Single-residue replacements in a nanobody designed against a DUF952 protein

The target is a DUF952 domain-containing protein from Haloarchaeobius.

Target sequence: MGLILHIVPESDWDDDADEYRPPSLDEEGFIHCSKPEQVEDVANHPANDFPDDSLLVCIDESKVDADIEYEDGFPHIYGPLNTDAVASVVEFPITDEGEFGLPISVAMVEADVIKNSGT

Starting nanobody, numbered sequentially along the chain: QVQLQESGGGLVQAGGSLRLSCAASGNISSINGEGWYRQAPGKERELVAGIPRSGRTNYADSVKGRFTISRDNAKNTVYLQMNSLKPEDTAVYYCAVFKKIGGGPWDYEAYWGQGTQVTVSS

The predicted pose of the binder on its target:
């Protein structure tokens, strides 16, 4: 198990909440997540119009209370996200070329999540 | 429910330019983004350039600096200006429009044009 990521507009994220319930949970039954190697393609696809102030919610998969199922290689959380599973919340930066780029901080969070689960 | 009319393809020498057009009509009120894709013989269809509703463009690395996507909202038309064309740009080019149907990635309906051939000779 390792790190999974969720893209959320800054205005839709509440740092103080005990659980997170995006609209997809009611509309589709699950929360959409990505592996770190998937997230740039998702964010930059023209069908997905994420705001410039979007955040990456970095989730320790092993701490999520709800069931996680992978569909076409993408992780889906089938229930509300317990926020104590969140390892970090970081800005999703836009590069000089105008595209979302995965920040180096996510690689550091991923390494910490993997190291802690293996010890 | 969305009709796409592509134009502007053809045969051009290396170093030349083409401008592709894609006019959308029909039920267009919920389009969340547009894109140009291409497919060369024996290859997968690939995104060349995208323009979501916000206007934040993105490009395949192989075309950055040479191709420009733009949209004329009054005409419901998306363009691909292709400059400094190379033989490697030879492909069928497809216009796509996307209607968002849910909150997650891949939760969209895609509508495709019929494709227009671009052939770049050396």

All structures, and every gain, loss or unchanged outcome described here, are computed estimates rather than measurements.

1. The replacement Y108->N alters a CDR3 tyrosine that rests against target H45 and A47. It likely makes the nanobody a much looser binder than the parent sequence, here the starting design. The variant has no reliably modelled pose, so its contacts cannot be read. Asparagine presumably lacks the reach and flat surface that the ring offers this target loop.

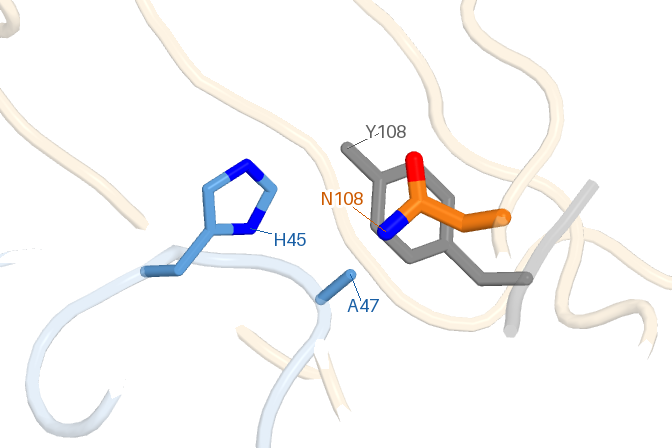
Y108->N beside target H45 and A47, with the old side chain in gray, the new one in orange and target residues in blue. In every panel, a dashed line is a polar contact in that particular model; only those that persist from model to model count as bonds in the text.

2. In CDR2, P52->N replaces a proline lying against target P46 and D49. Predicted affinity improves greatly, and the variant becomes the parent sequence. Asparagine still touches P46 and adds hydrogen bonds to target D49 and the backbone of N48. Binder P105 also gains a backbone hydrogen bond to N48, while binder N32, Y37 and L47 lose their contacts. The likely advantage is a compact amide that can donate hydrogen bonds, which proline cannot.

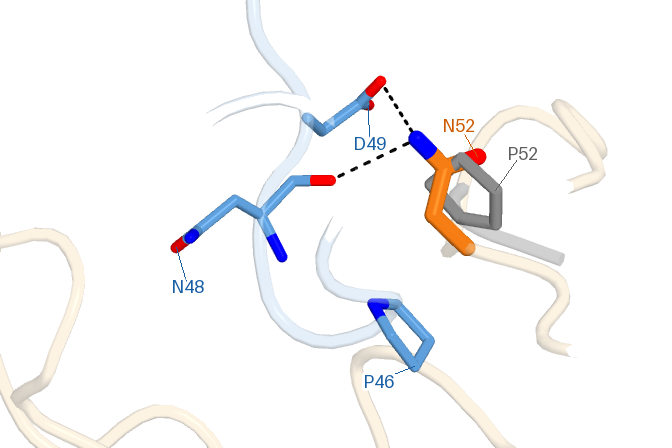
P52->N with target P46, N48 and D49.

3. R56->K changes a CDR2 arginine that forms salt bridges with target D49 and D52, hydrogen-bonds to the F50 backbone and lies against F100. The variant keeps its predicted affinity, and the parent sequence stands. Lysine preserves those polar contacts and leans on target I94 and G98 instead, although binder K64 loses its salt bridge to E97. Either long, positive side chain appears to suit this acidic patch.

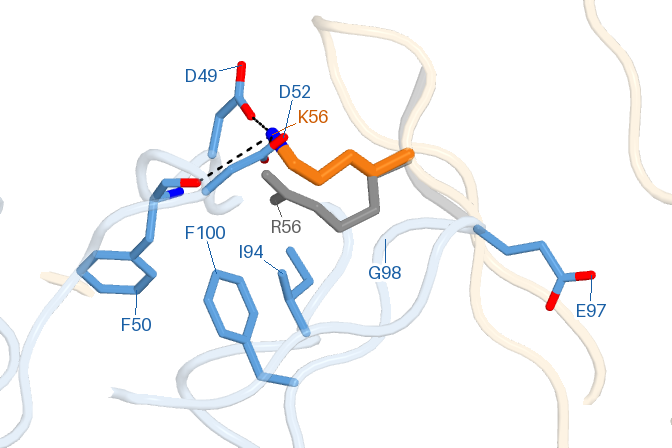
R56->K with target D49, F50, D52, I94, G98 and F100.

4. P105->R replaces a CDR3 proline that sits against target H32 and V42 and hydrogen-bonds to N48 through its backbone. This likely makes the binder looser than the parent sequence, which is kept. Arginine only grazes those residues. A long, flexible, charged side chain probably cannot settle where the compact ring fits, and it also removes proline's restraint on the loop.

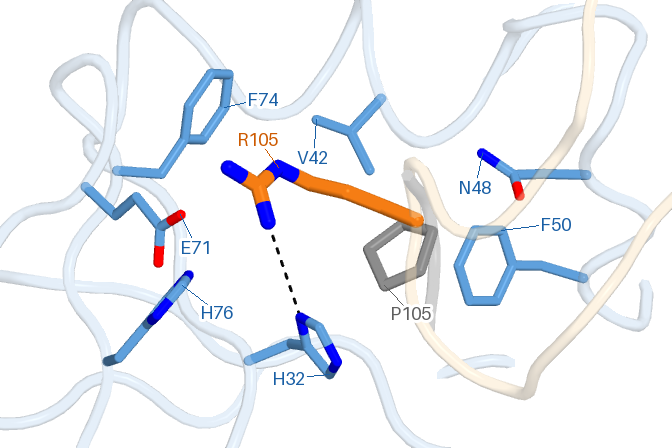
P105->R with target H32, V42 and N48.

5. K100->G removes a CDR3 side chain that hydrogen-bonds to target N48. Computed affinity is diminished, and the parent sequence remains. Glycine makes no lasting contact. Although binder N32 now touches target A47, binder G104 loses its backbone bond to E28, and P105 loses its hold on V42 and N48. This spread of losses suggests that lysine helps position the loop, or that glycine leaves it too mobile.

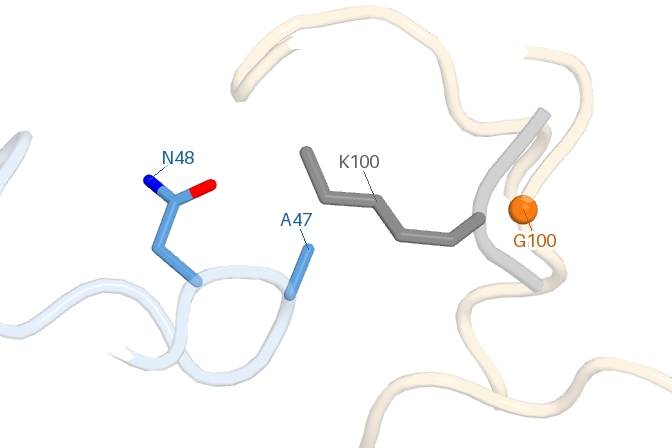
K100->G with target A47 and N48.

6. Y108->F removes the hydroxyl from the binder tyrosine, which in the present parent sequence hydrogen-bonds to target H45 as well as resting on H45 and A47. The variant is predicted to keep its affinity and is not adopted. Phenylalanine covers the same residues without the hydrogen bond, and binder W106 gains contact with H45. Set beside Y108->N, this suggests that the ring matters more than its hydroxyl.

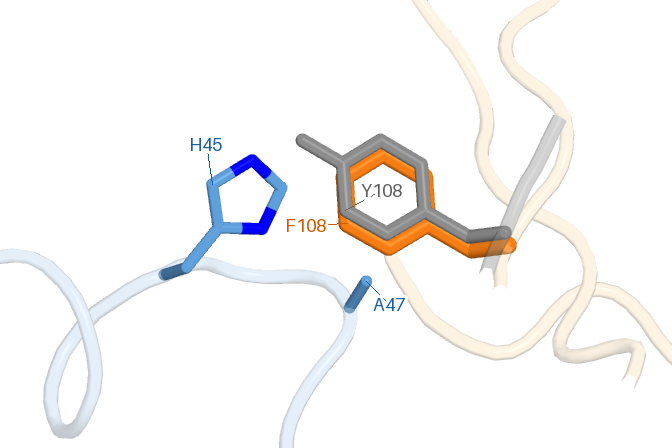
Y108->F with target H45 and A47.

7. N52->Y replaces the CDR2 asparagine that touches target P46 and hydrogen-bonds to D49 and the N48 backbone. It likely makes the binder far looser than the parent sequence, which is retained. No dependable pose emerges for the variant. A plausible explanation is that tyrosine is too bulky for a place that a small amide fills well.

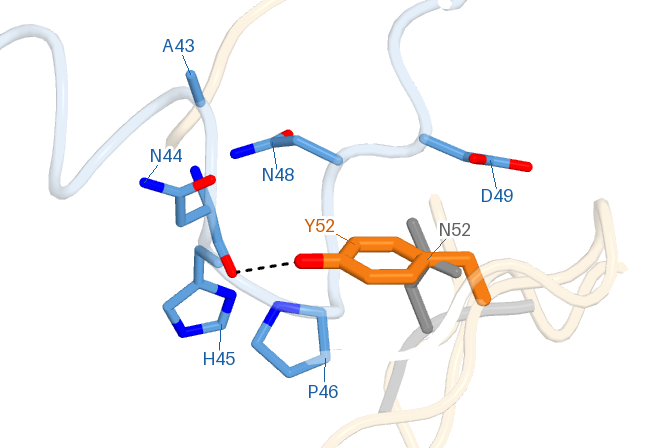
N52->Y with target N44, H45, P46, N48 and D49.

8. G103->P alters a CDR3 glycine that has only marginal contact with target E28. Affinity improves over the parent sequence in the prediction, and the replacement is carried forward. Proline lies against target P23, S24, E27 and E28, all in helical structure. Its ring probably supplies contact surface that glycine lacks, and it may also hold the loop in a shape suited to binding.

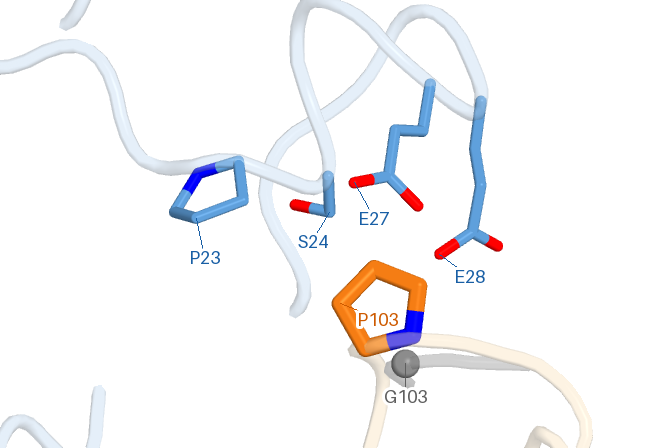
G103->P with target P23, S24, E27 and E28.

9. N52->Y is now made in the parent sequence carrying P103, where the asparagine still contacts target P46, N48 and D49. The variant loses much of its predicted affinity and is set aside. Tyrosine spreads over target N44, H45, P46, N48 and D49 and hydrogen-bonds to the N44 backbone, but asparagine's own hydrogen bonds are gone. Binder N32 and S54 gain hydrogen bonds, whereas R56 loses its salt bridge to target D52 and N58 leaves N44. The ring seems to make its contacts at its neighbours' expense.

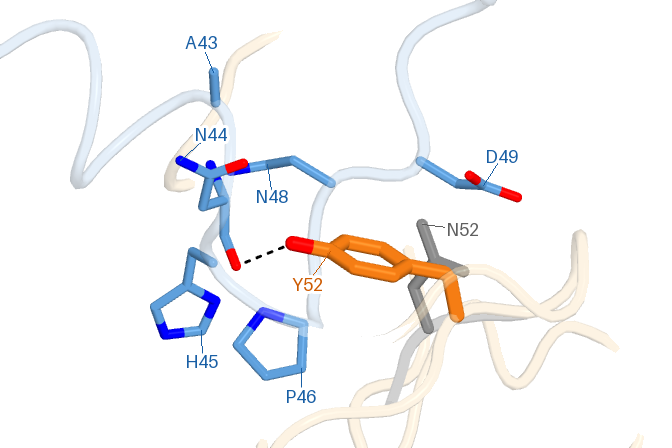
N52->Y in the P103 background, with target N44, H45, P46, N48 and D49.

10. Y108->Q exchanges the binder tyrosine, which lies on target H45 and A47 and hydrogen-bonds to H45, for a flexible amide. This likely gives a looser binder, so the parent sequence is unchanged. Glutamine touches only A47, and a new contact between binder W106 and H45 evidently does not compensate. With both amides faring worse and phenylalanine holding level, the position appears to need an aromatic face against H45.

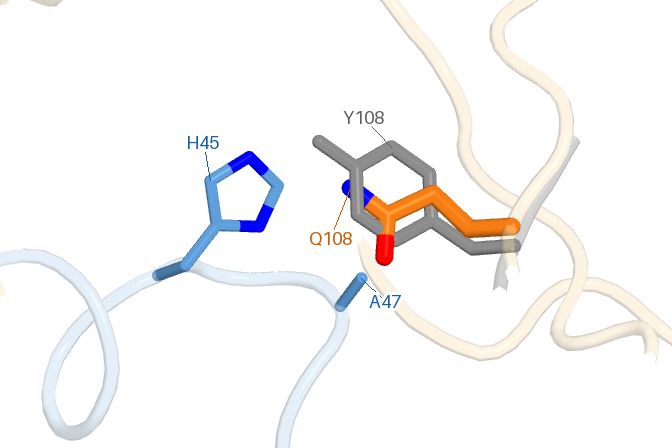
Y108->Q with target H45 and A47.

11. N52->W puts the largest side chain in place of the binder asparagine that engages target P46, N48 and D49. Modelled affinity falls steeply, and asparagine is kept. Tryptophan retains the bond to the N48 backbone and covers N44, H45, P46 and D49, while binder N32 and G33 gain hydrogen bonds. However, the side chain no longer hydrogen-bonds to D49, binder R56 loses its links to target F50 and D52, and N58 leaves N44. As with tyrosine, bulk probably displaces the rest of CDR2.

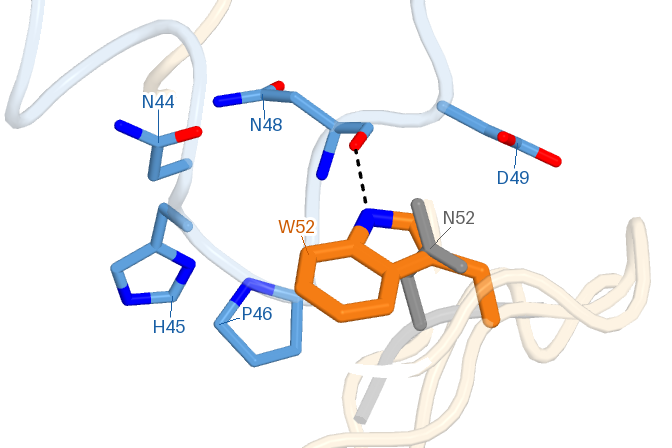
N52->W with target N44, H45, P46, N48 and D49.

12. In CDR1, G33->L adds a side chain where glycine only brushes target P46. The variant suffers a large predicted loss of affinity and is discarded. Its pose is too uncertain for new contacts to be assigned. Glycine may be needed to leave room for the target loop around P46, or to maintain the shape of CDR1.

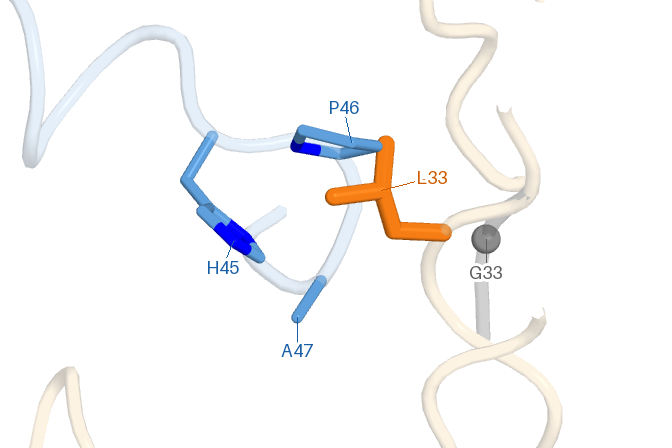
G33->L, with the variant superimposed on the parent pose, beside target H45, P46 and A47.

13. R53->I changes a CDR2 arginine that makes only glancing contact with target P46 and D49. It likely leaves the binder neither tighter nor looser, and the parent sequence is retained. Isoleucine rests against D49 with no other change at the interface. Unlike binder R56, this arginine forms no salt bridge, which may explain why its charge is dispensable.

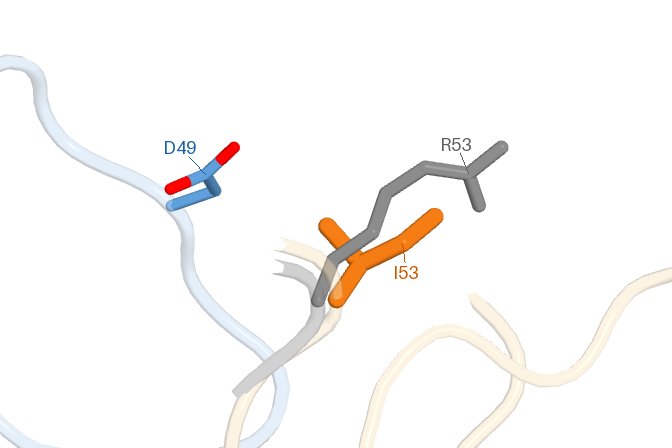
R53->I with target D49.

14. D107->Y replaces a CDR3 aspartate that sits close to the similarly charged target E28. Predicted affinity is diminished relative to the parent sequence, which stays in place. Tyrosine lies against target E28, F30 and H32, while binder P103 loses contact with P23. Removing a repulsion and adding surface would ordinarily help, so the contacts explain this result poorly, although the ring may nudge the loop out of position.

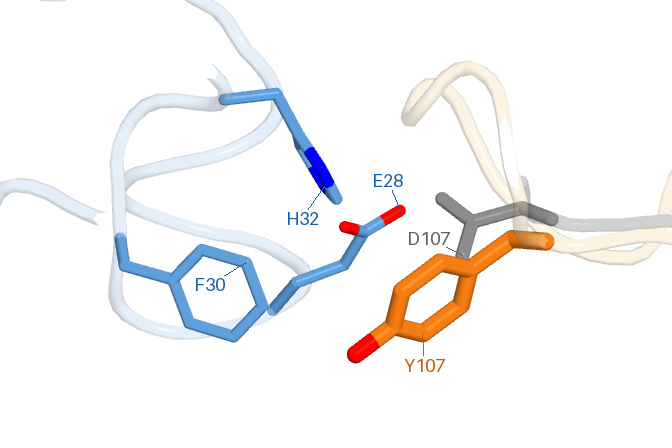
D107->Y with target E28, F30 and H32.

15. R56->L substitutes a nonpolar residue for the binder arginine, which now pairs with target D52, hydrogen-bonds to the F50 backbone and touches G98 and F100. The variant loses predicted affinity and is not taken further. Leucine keeps the contacts with G98 and F100 but can form neither polar interaction. Since lysine is tolerated, positive charge and hydrogen bonding appear to be what this position contributes.

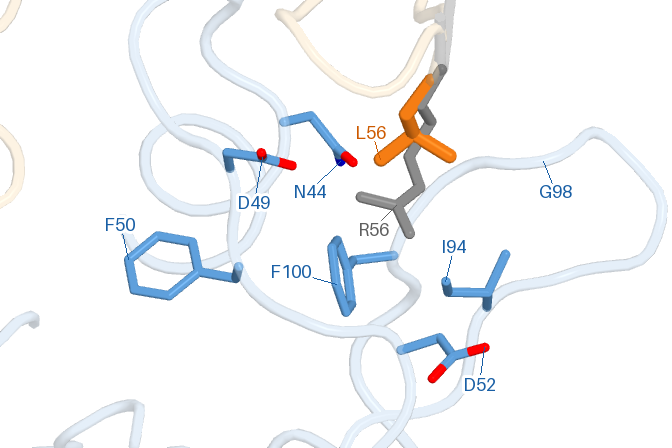
R56->L with target F50, D52, G98 and F100.

16. P105->R is repeated with P103 present, again replacing the binder proline that touches target H32 and V42 and bonds to N48 through its backbone. It likely makes the binder much looser than the parent sequence, which is kept. Arginine rests on target F50 instead, and binder P103 loses contact with P23, S24 and E28. The penalty may be larger this time because displacing the loop also forfeits much of what P103 provides.

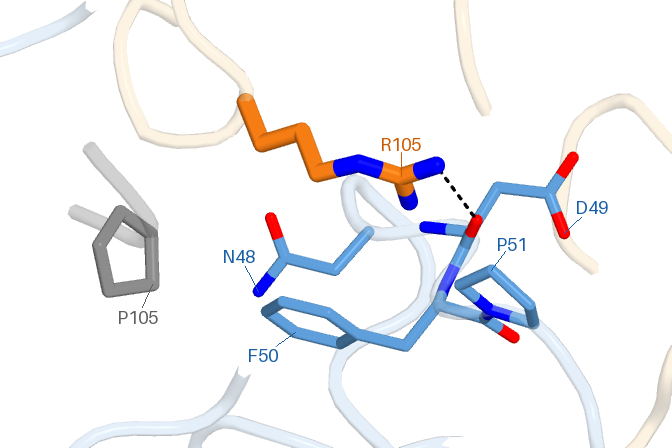
P105->R, with the parent binder superimposed on the variant pose, beside target N48, D49, F50 and P51.

17. N52->H places a smaller aromatic ring where the binder asparagine touches target P46 and hydrogen-bonds to N48 and D49. Computed affinity drops sharply, and the parent sequence stands. Histidine reproduces both hydrogen bonds but lies against D49 rather than P46. Binder N32 gains a bond to the A47 backbone, while R56 loses its links to target F50 and D52. Every aromatic replacement here with a readable pose breaks that D52 salt bridge, suggesting that size matters as well as hydrogen bonding.

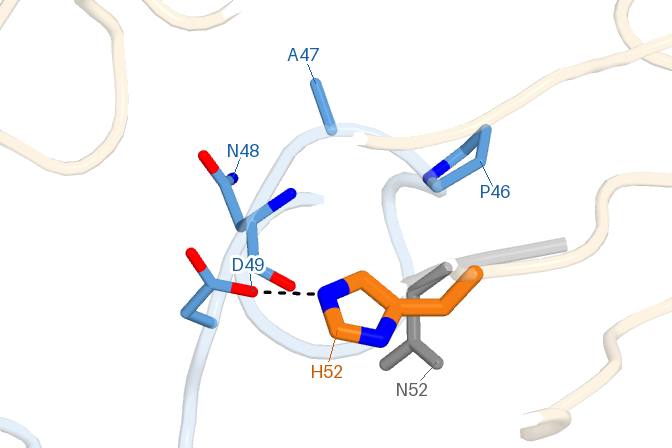
N52->H with target P46, A47, N48 and D49.

18. W106->E replaces a CDR3 tryptophan that lies against target V42 and F74. The variant gains predicted affinity and becomes the parent sequence. Glutamate hydrogen-bonds to target H32 and H76 and rests against H32 and F74. Binder P105 also gains contact with F50, and D107 a hydrogen bond to H32. The histidines probably favor a carboxylate that accepts their hydrogen bonds over a large, mostly nonpolar ring.

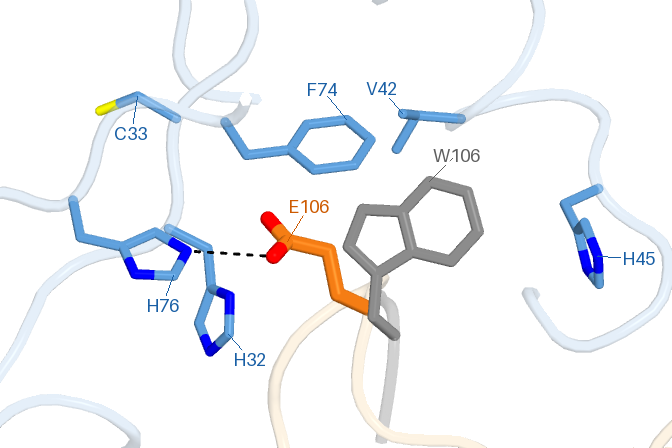
W106->E with target H32, V42, F74 and H76.

The best design overall carries P52->N, G103->P and W106->E. Its interface is modelled with confidence, and it is predicted to bind far more tightly than the starting nanobody.

Final sequence: QVQLQESGGGLVQAGGSLRLSCAASGNISSINGEGWYRQAPGKERELVAGINRSGRTNYADSVKGRFTISRDNAKNTVYLQMNSLKPEDTAVYYCAVFKKIGPGPEDYEAYWGQGTQVTVSS

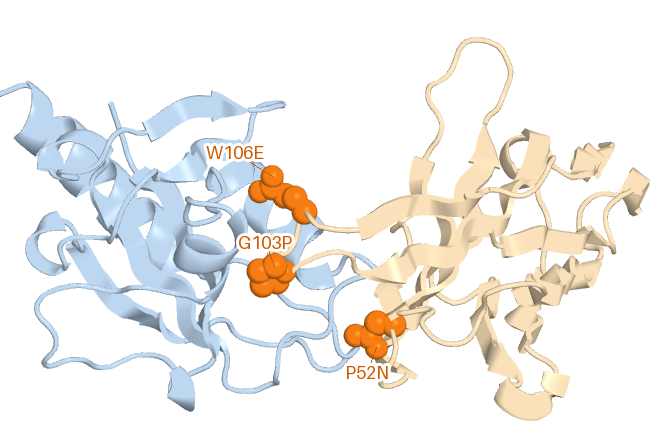
The final complex, with the target in pale blue, the binder in pale orange and the side chains that differ from the start as orange spheres.

The predictions favor a binder that grips the target loop from H45 to D52 with both CDR2 and CDR3. In CDR2, they favor a compact asparagine at position 52, bonding to target N48 and D49, and arginine or lysine at 56, pairing with target D52. Position 53 tolerates isoleucine. In CDR3, they favor lysine at 100 for target N48 and an aromatic ring at 108, tyrosine or phenylalanine, against H45 and A47.

Beyond that loop, the preferred binder residues are proline at 103 against the target's helical surface from P23 to E28, proline at 105 against H32 and V42, and glutamate at 106 for H32 and H76. Binder S54, N58, Y59, K64 and F98 also contact the target, but their requirements are untested.

The predictions disfavor aromatic rings at binder position 52, leucine at 33 or 56, glycine at 100, arginine at 105, tyrosine at 107 and amides at 108. On this target, added bulk often appears to cost more in displaced neighbours than it gains in contact.